Interviewer: The antibody Fv covers a patch of a Tessaracoccus glyoxalase where acidic side chains lie beside hydrophobic residues on helices and strands.

The target sequence is: MRIAMVSIHVTEPAHAYRFYTEVLGFETSLALPESDVFVVNAPGQDLGLLLEPSDSALGEEYRSGLRAAGIPVLVMSTDTLFSDIERLRAEGVHFVGDVFRDASGEAINFSDSVGNLIQLHQGAL

The starting design is: VH: EVKLVESGGGLVKPGGSLKLSCAASGFTFDDYWMSWVRQTADKRLEWVASIYIVNLIYYSGSVKGRFTISRDIARNILYLQMSSLRSEDTAMYYCARRPSRKKPSSHWGQGTLVTVSS VL: DVVVTQTPLSLPVSLGDQASISCRSSEVQYPFIHIDGLEWYLQKPGQSPKLLIYKASNRAPGVPDRFSGSGSGTDFTLKISRVEAEDLGVYYCFDILGEDLKFGGGTKLEIK

This is the structural model for those sequences.
């Protein structure tokens, strides 16, 4: 068994699609723009990320609760943390807090501009 | 007030080309799905093409490869470039702003007539 | 290809009657997506179509509560609880869940 697809809630699915593909470099698995349905995947990763609208009371409470608590909805791995930070800042990405370190490595959080924090992590999870 | 005004329709021979325009006012053009929809003489409606932000563009199978949807955000104009026209392309062509989650209403122009006849 | 079938093609009524229009899609294209992308439109003579219902059951702004939409998957219904003169015209369903979007063939609501 393997995970084929997971979802996150976003404030604006079409804007999320643009951020994840154009800024983070994700690929398109499925785009149904008339239905506001977008599934993206990291390059070379056979795992779909469904960008769900946070329109329901449950979905909006979940998304906004995580954001208000400073909890990242995703953790992304990289081998080039500091060059990624430099590139993403140049593209206008808002980073939240400083780089922090623990036994697993180094990480920093950034806003996906559609209501979530994403953690970018370098090291062994 | 949202307004959509189509133009560029007319009589054209099979195999010919036409470019339709839709002048839009009263909204931020690049924040919406914009579509072309056509209505034939028998009153059937057929979706033709849609465009959203960046390169997110879809065509119906009946026009794919022959029609091109585009937009000029600065002038607030939607276009439909039609090529290799056929008699079955004869219709009233409407420009439409699709509903969004924040504004769940649709707006259509009055249409522009395209007649493909020898 | 998805085929959207709308019935009846003509619906003669008296004012004050209840009316019911059916829309059926030949297949569910993306069963793992739990969003119903069906819309209902009314076109009055000499006018462009106007949105009545979106996402199968939500009324557009300004649409009277005598209009209701229901259904999911492949089968959808539009009901008018008490037909008024301004409700006359041609009704279309529009299936937008897919890469190839499809209108139903239309239902003419008219006085018998």
């Amino acid at each position: 068994m393997r995970i084929a697809m997971v979802s996150i809630h976003v404030t604006e699915p079409a804007h999320a699609y643009r951020f994840y593909t154009e800024v983070l470099g994700f690929e398109t698995s499925l785009a149904l723009p008339e239905s506001d349905v977008f599934v993206v995947n990291a390059p070379g990763q056979d795992l779909g990320l469904l960008l769900e609208p946070s329109d329901s009371a449950l979905g909006e409470e979940y998304r906004s609760g995580l954001r208000a608590a400073g909890i990242p909805v995703l953790v992304m791995s990289t081998d080039t943390l500091f060059s990624d930070i430099e590139r993403l800042r140049a593209e206008g990405v808002h980073f939240v807090g400083d780089v922090f370190r623990d036994a697993s490595g180094e990480a920093i959080n950034f806003s996906d501009s559609v209501g979530n924090l994403i953690q970018l992590h370098q090291g062994a999870l | 007030e949202v307004k959509l005004v189509e133009s560029g329709g007319g009589l054209v021979k099979p195999g010919g080309s036409l470019k339709l325009s839709c002048a839009a006012s009263g909204f931020t053009f690049d924040d919406y799905w914009m579509s072309w929809v056509r209505q034939t003489a028998d009153k059937r409606l057929e979706w033709v093409a849609s465009i959203y932000i960046v390169n997110l563009i879809y065509y119906s199978g009946s026009v794919k490869g022959r029609f091109t949807i585009s937009r000029d955000i600065a002038r607030n104009i939607l276009y439909l470039q039609m090529s290799s026209l056929r008699s079955e392309d004869t219709a009233m062509y409407y420009c439409a702003r699709r509903p969004s989650r924040k504004k769940p209403s649709s707006h259509w122009g009055q249409g522009t007539l395209v007649t493909v006849s020898s | 290809d998805v085929v959207v079938t709308q019935t009846p093609l003509s619906l003669p009524v008296s004012l004050g009657d209840q009316a019911s229009i059916s829309c059926r899609s030949s297949e569910v294209q993306y069963p793992f997506i739990h969003i119903d992308g069906l819309e209902w439109y009314l076109q009055k003579p000499g006018q462009s179509p106007k949105l009545l219902i979106y996402k199968a059951s939500n009324r557009a702004p300004g649409v009277p509560d005598r209009f209701s939409g229901s259904g999911s998957g492949t089968d959808f219904t539009l009901k008018i609880s008490r037909v008024e003169a301004e409700d006359l015209g041609v009704y279309y369903c529009f299936d937008i869940l897919g890469e190839d979007l499809k209108f139903g063939g239309g239902t003419k609501l008219e006085i018998k």

Designer: Computation predicts which way each change moves binding, and no measurement confirms these outcomes or the modelled structures. Numbering is sequential along each chain. Binder residues carry VH or VL, and all others are the target's.

Interviewer: What does VH Leu56→Asn do in CDR-H2?

Designer: It gives a poorer predicted binder than the start. The leucine rests against target Tyr17 and Pro33, surfaces that probably suit a hydrocarbon better than a polar amide. The mutant cannot be placed reliably, so its contacts are unknown.

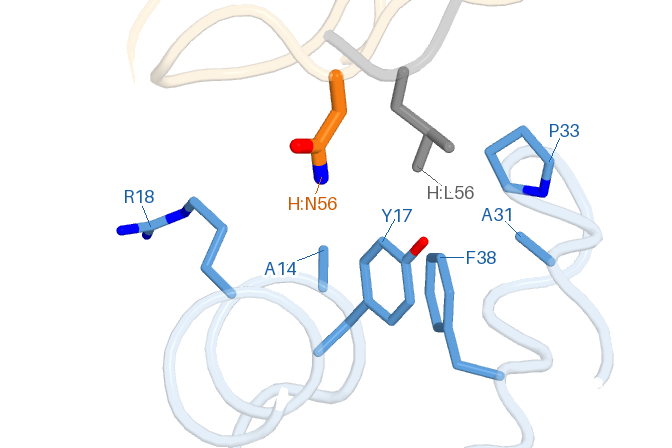
VH Leu56→Asn is shown near target Tyr17, Pro33 and Phe38, with the old side chain gray, the new one orange and target residues blue. These views use one predicted model apiece and draw its polar contacts as dashes; the discussion ignores those that don't recur across predictions.

Interviewer: And VH Leu56→Met/VL Ile96→Tyr?

Designer: That pair is inferior by the score. In CDR-L3, VL Ile96 lies against target Glu34 and hydrogen-bonds through its backbone to Ser35. Tyrosine may crowd that spot, but with no dependable model, neither substitution can be singled out.

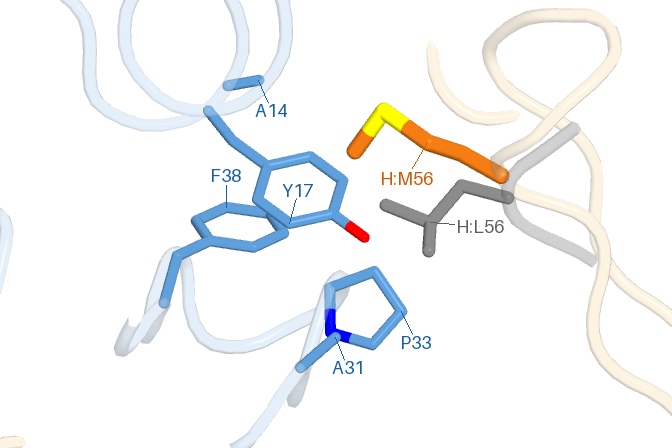
VH Leu56→Met is shown beside target Tyr17 and Pro33.

Interviewer: How about VH Tyr52→Phe/VL Tyr30→Arg?

Designer: It is also a poorer predicted binder. VH Tyr52 in CDR-H2 meets target Ala14, while VL Tyr30 in CDR-L1 covers Leu30 and Leu32. A charge beside those leucines could be costly, as could losing the VH hydroxyl, but the new arrangement is uncertain.

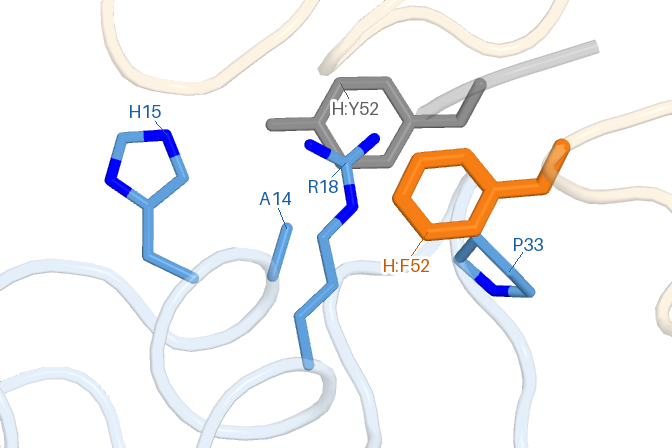
VH Tyr52→Phe is shown with target Ala14, His15, Arg18 and Pro33.

Interviewer: What about VL Ile96→Thr alone?

Designer: By the score it is inferior. The smaller, polar threonine may cover target Glu34 less well than isoleucine, though there is no trustworthy structure to check that against.

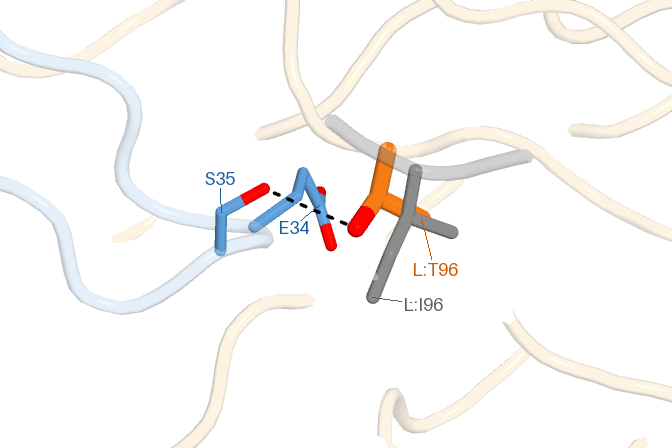
VL Ile96→Thr appears beside target Glu34 and Ser35.

Interviewer: What comes of VH Val54→Leu/VL Leu101→Phe?

Designer: A poorer predicted binder. The valine in CDR-H2 touches target Arg18 and Glu22, and the leucine in CDR-L3 touches Glu34. Both replacements add bulk, so crowding is plausible, but the mutant's position is unresolved.

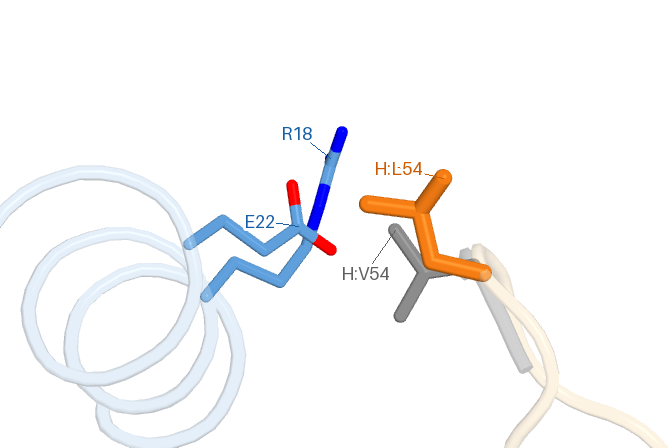
VH Val54→Leu appears with target Arg18 and Glu22.

Interviewer: And VL Ile35→Ala in CDR-L1?

Designer: It scores about level with the start, which stays the best design so far. Isoleucine only grazes target Ser35 and Val37, and alanine still grazes Val37, so there seems little packing to lose. Elsewhere, VH Arg101 loses its salt bridge to Asp36.

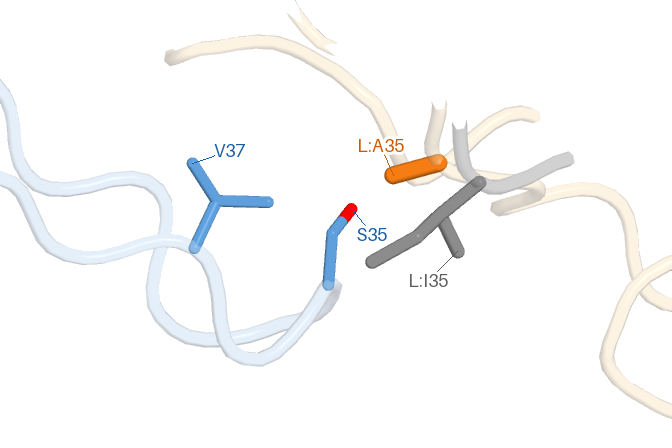
VL Ile35→Ala is drawn near target Ser35 and Val37.

Interviewer: How does VH Tyr52→Phe/Arg101→Phe fare?

Designer: It is inferior by the score. The CDR-H3 arginine forms salt bridges with target Asp36 and Asp55, hydrogen-bonds to the Thr11 backbone, and lies against Glu12, Pro13 and Pro53. Phenylalanine cannot supply those polar bonds. Still, no reliable complex emerges, and the substitution beside Ala14 may contribute.

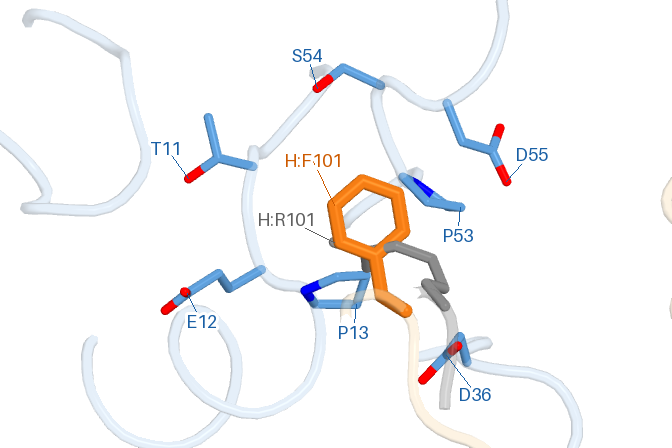
VH Arg101→Phe is drawn among target Thr11, Asp36, Pro53 and Asp55.

Interviewer: What does VL Ile96→His do?

Designer: Predicted binding is essentially unchanged, and it is not kept. Histidine preserves the packing on target Glu34 and the backbone bond to Ser35, perhaps because it fills more space than threonine. VH Asp31 gains a salt bridge to Arg18, while VH Tyr58 loses its packing on Pro33, and VL Leu101 on Glu34.

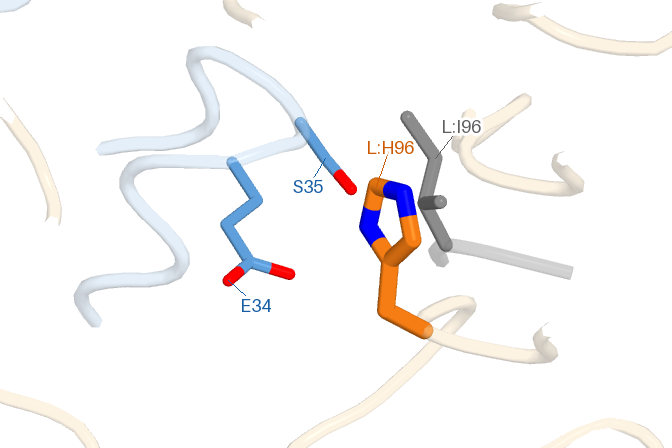
VL Ile96→His is shown next to target Glu34 and Ser35.

Interviewer: And VL Gly98→Leu, in the same loop?

Designer: It roughly ties with the start and is set aside. Glycine skims target Leu32 and Ser35, and leucine merely skims Leu32, adding no real packing. VH Tyr58 loses its hydrogen bond to the Ala31 backbone.

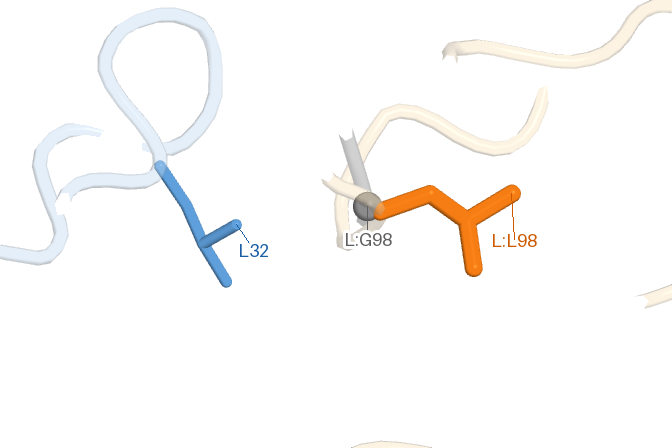
VL Gly98→Leu is shown near target Leu32.

Interviewer: What about VH Trp33→Asn in CDR-H1?

Designer: It is a far better predicted binder and becomes the best design so far. Tryptophan covers target Pro33 and Glu34 and hydrogen-bonds to the Pro33 backbone, whereas asparagine hardly reaches Pro33. Its own contacts therefore don't explain the gain.

The neighbours do change. VH Tyr52 leaves Ala14 to pack against and hydrogen-bond with Glu34, VH Ser50 loses its bond to Glu34, and VH Val54 gains Ala14. Removing the large ring may let CDR-H2 settle more favorably.

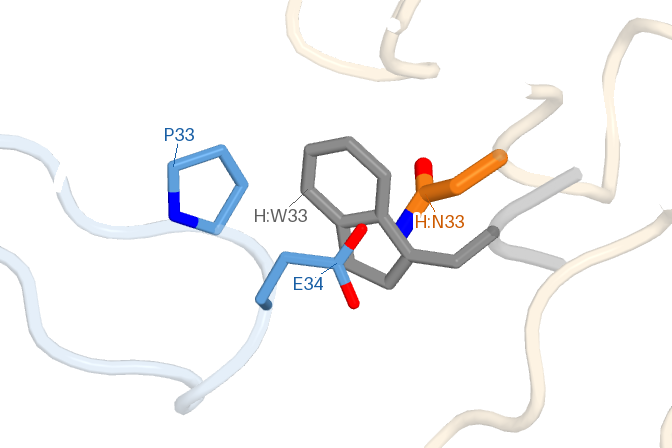
VH Trp33→Asn appears beside target Pro33 and Glu34.

Interviewer: On that background, what does VL Ile35→Val/Gly98→His do?

Designer: The score hardly moves, so neither is carried forward. Valine keeps the packing that isoleucine now makes with target Val37, and histidine, like glycine, only brushes Leu32.

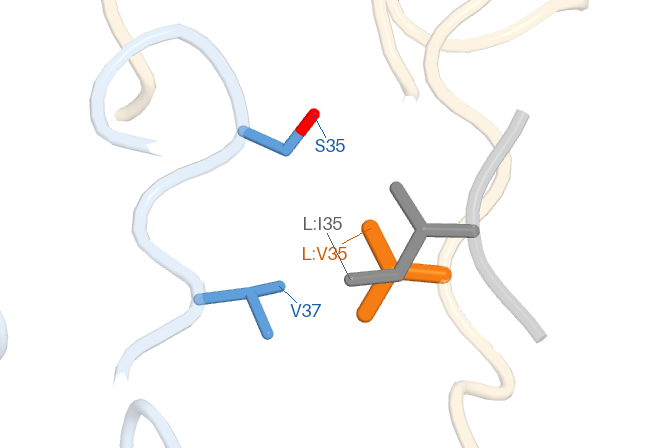
VL Ile35→Val appears near target Ser35 and Val37.

Interviewer: And VH Ile53→Leu/Val54→Ala in CDR-H2?

Designer: This mutant is superior by the score, and both substitutions join the best design so far. VH position 53 trades a glancing contact with target Arg18 for equally faint ones with Glu12 and Ala14. VH Val54 packs against Ala14, Tyr17, Arg18, Pro33 and Phe38, while alanine meets Ala14 and His15 and hydrogen-bonds through its backbone to Arg18.

VH Leu56 gains Ala14 and Phe38, though VH Tyr58 loses its Ala31 bond and VH Arg98 its packing on Glu34. A smaller side chain may let the loop fit the target helix better, but neither substitution is tested alone.

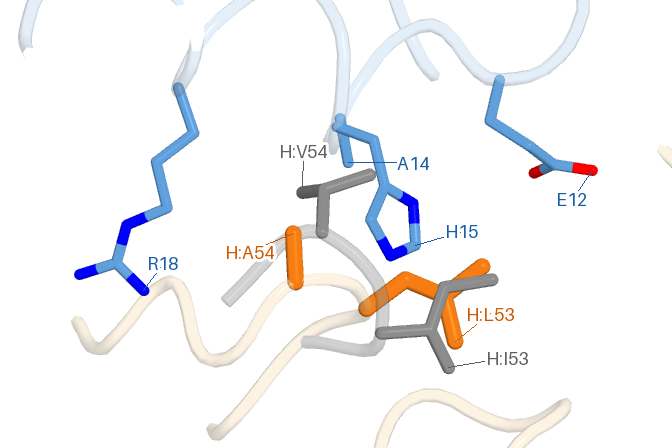
VH Ile53→Leu/Val54→Ala is shown with target Glu12, Ala14, His15 and Arg18, with the old binder laid onto the new pose.

Interviewer: How does VL Ile35→Val/Ile96→Leu compare?

Designer: It is a comparable predicted binder and is not adopted. Leucine covers target Glu34 as isoleucine does, while valine loosens the packing on Val37 to a light touch there and on Ser35.

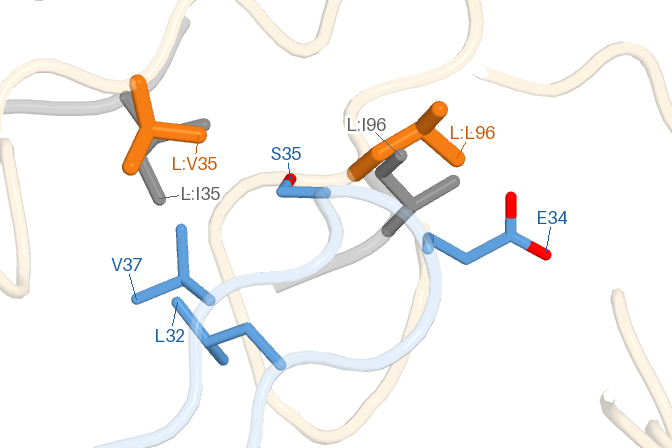
VL Ile35→Val/Ile96→Leu is drawn with target Leu32, Glu34, Ser35 and Val37.

Interviewer: What about VH Arg101→Trp/VL Phe32→Trp?

Designer: That is a poorer predicted binder than the best design so far. The VH tryptophan lies against target Thr11, Glu12, Pro13 and Asp36, but forfeits the salt bridges to Asp36 and Asp55. In CDR-L1, the VL tryptophan keeps Met5 and adds Leu30 and Val39. VH Tyr58 regains its Ala31 bond, while VH Ala54 loses its hold on the helix. Extra packing seems not to repay those losses, though the two substitutions' effects cannot be separated.

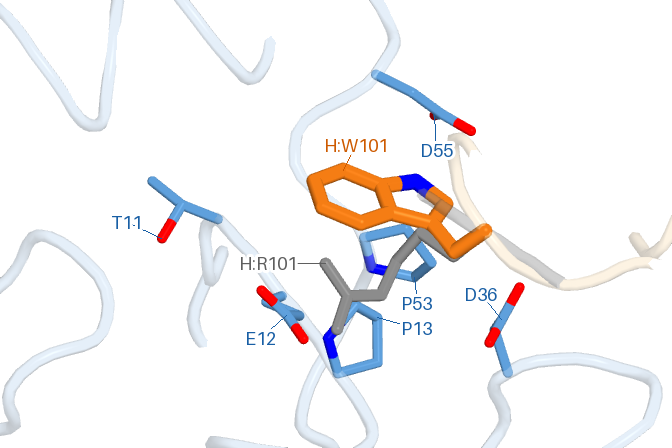
VH Arg101→Trp is drawn near target Glu12, Pro13, Asp36 and Asp55, with the old binder laid onto the new pose.

Interviewer: And VH Asn55→Asp in CDR-H2?

Designer: It is about equal by the score and is not retained. Both side chains only brush target Arg18, and the new negative charge forms no salt bridge with it.

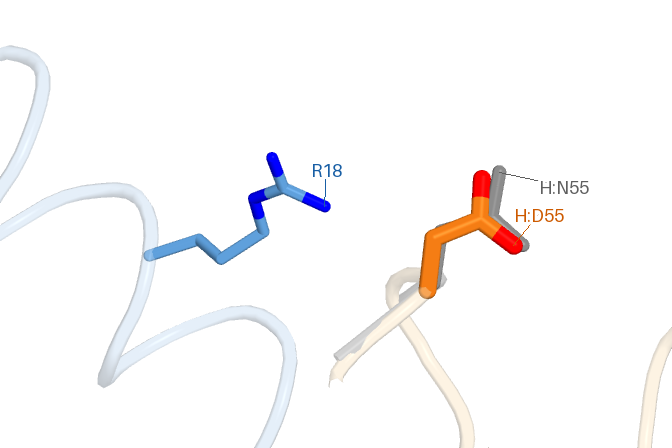
VH Asn55→Asp is shown near target Arg18.

Interviewer: What does VH Ser50→Val do?

Designer: It is far inferior by the score. In this design, serine and valine alike scarcely touch target Glu34, so the contacts don't explain the drop. A branched, nonpolar group may fit badly at the base of CDR-H2, near that carboxylate.

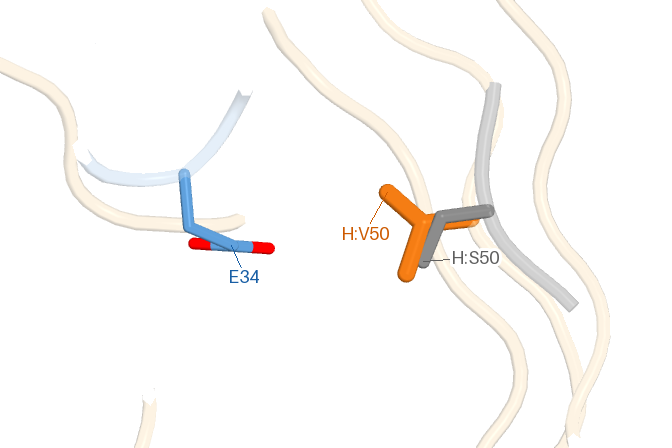
VH Ser50→Val is shown near target Glu34.

Interviewer: Which design comes out best overall?

Designer: The one with VH Trp33→Asn/Ile53→Leu/Val54→Ala. It is a far better predicted binder than the start, and its interface is modelled with confidence.

Its sequence is: VH: EVKLVESGGGLVKPGGSLKLSCAASGFTFDDYNMSWVRQTADKRLEWVASIYLANLIYYSGSVKGRFTISRDIARNILYLQMSSLRSEDTAMYYCARRPSRKKPSSHWGQGTLVTVSS VL: DVVVTQTPLSLPVSLGDQASISCRSSEVQYPFIHIDGLEWYLQKPGQSPKLLIYKASNRAPGVPDRFSGSGSGTDFTLKISRVEAEDLGVYYCFDILGEDLKFGGGTKLEIK

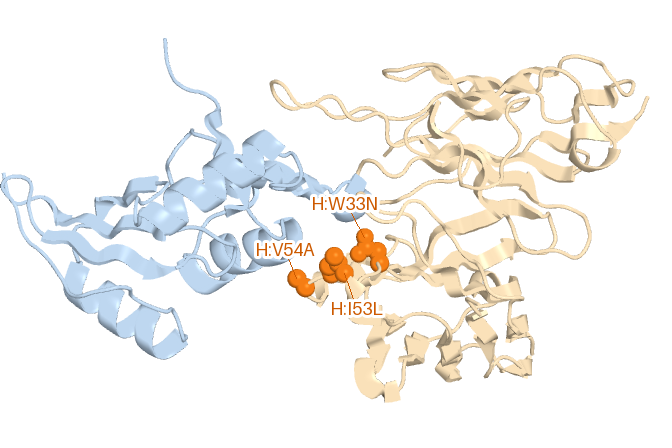
The whole final complex is shown with the target pale blue, the binder pale orange and the side chains that differ from the start as orange spheres.

Interviewer: So what does this target want from a binder?

Designer: The predictions favor positive charge facing its acids, with VH Arg98 at target Glu34, VH Arg101 at Asp36 and Asp55, and VH Lys102 at Asp55. Glu34 also takes a hydrogen bond from VH Tyr52 and packing from VL Ile96 and VL Leu101, although VL Glu39 leaves a like charge nearby.

On the hydrophobic surface they favor aliphatic or aromatic partners: VH Leu56 on Ala14, Tyr17 and Phe38, VH Tyr58 on Pro33, VL Tyr30 on Leu30, VL Phe32 on Met5, and VL Ile33 and VL Ile35 on Val37. They prefer asparagine to tryptophan at VH 33, and a small alanine at VH 54 together with leucine at VH 53.

They weigh against valine at VH 50, asparagine at VH 56 and threonine at VL 96 and, from paired substitutions only, against aromatics replacing VH Arg101. The substitutions tried at VL 35, VL 98 and VH 55 make little predicted difference.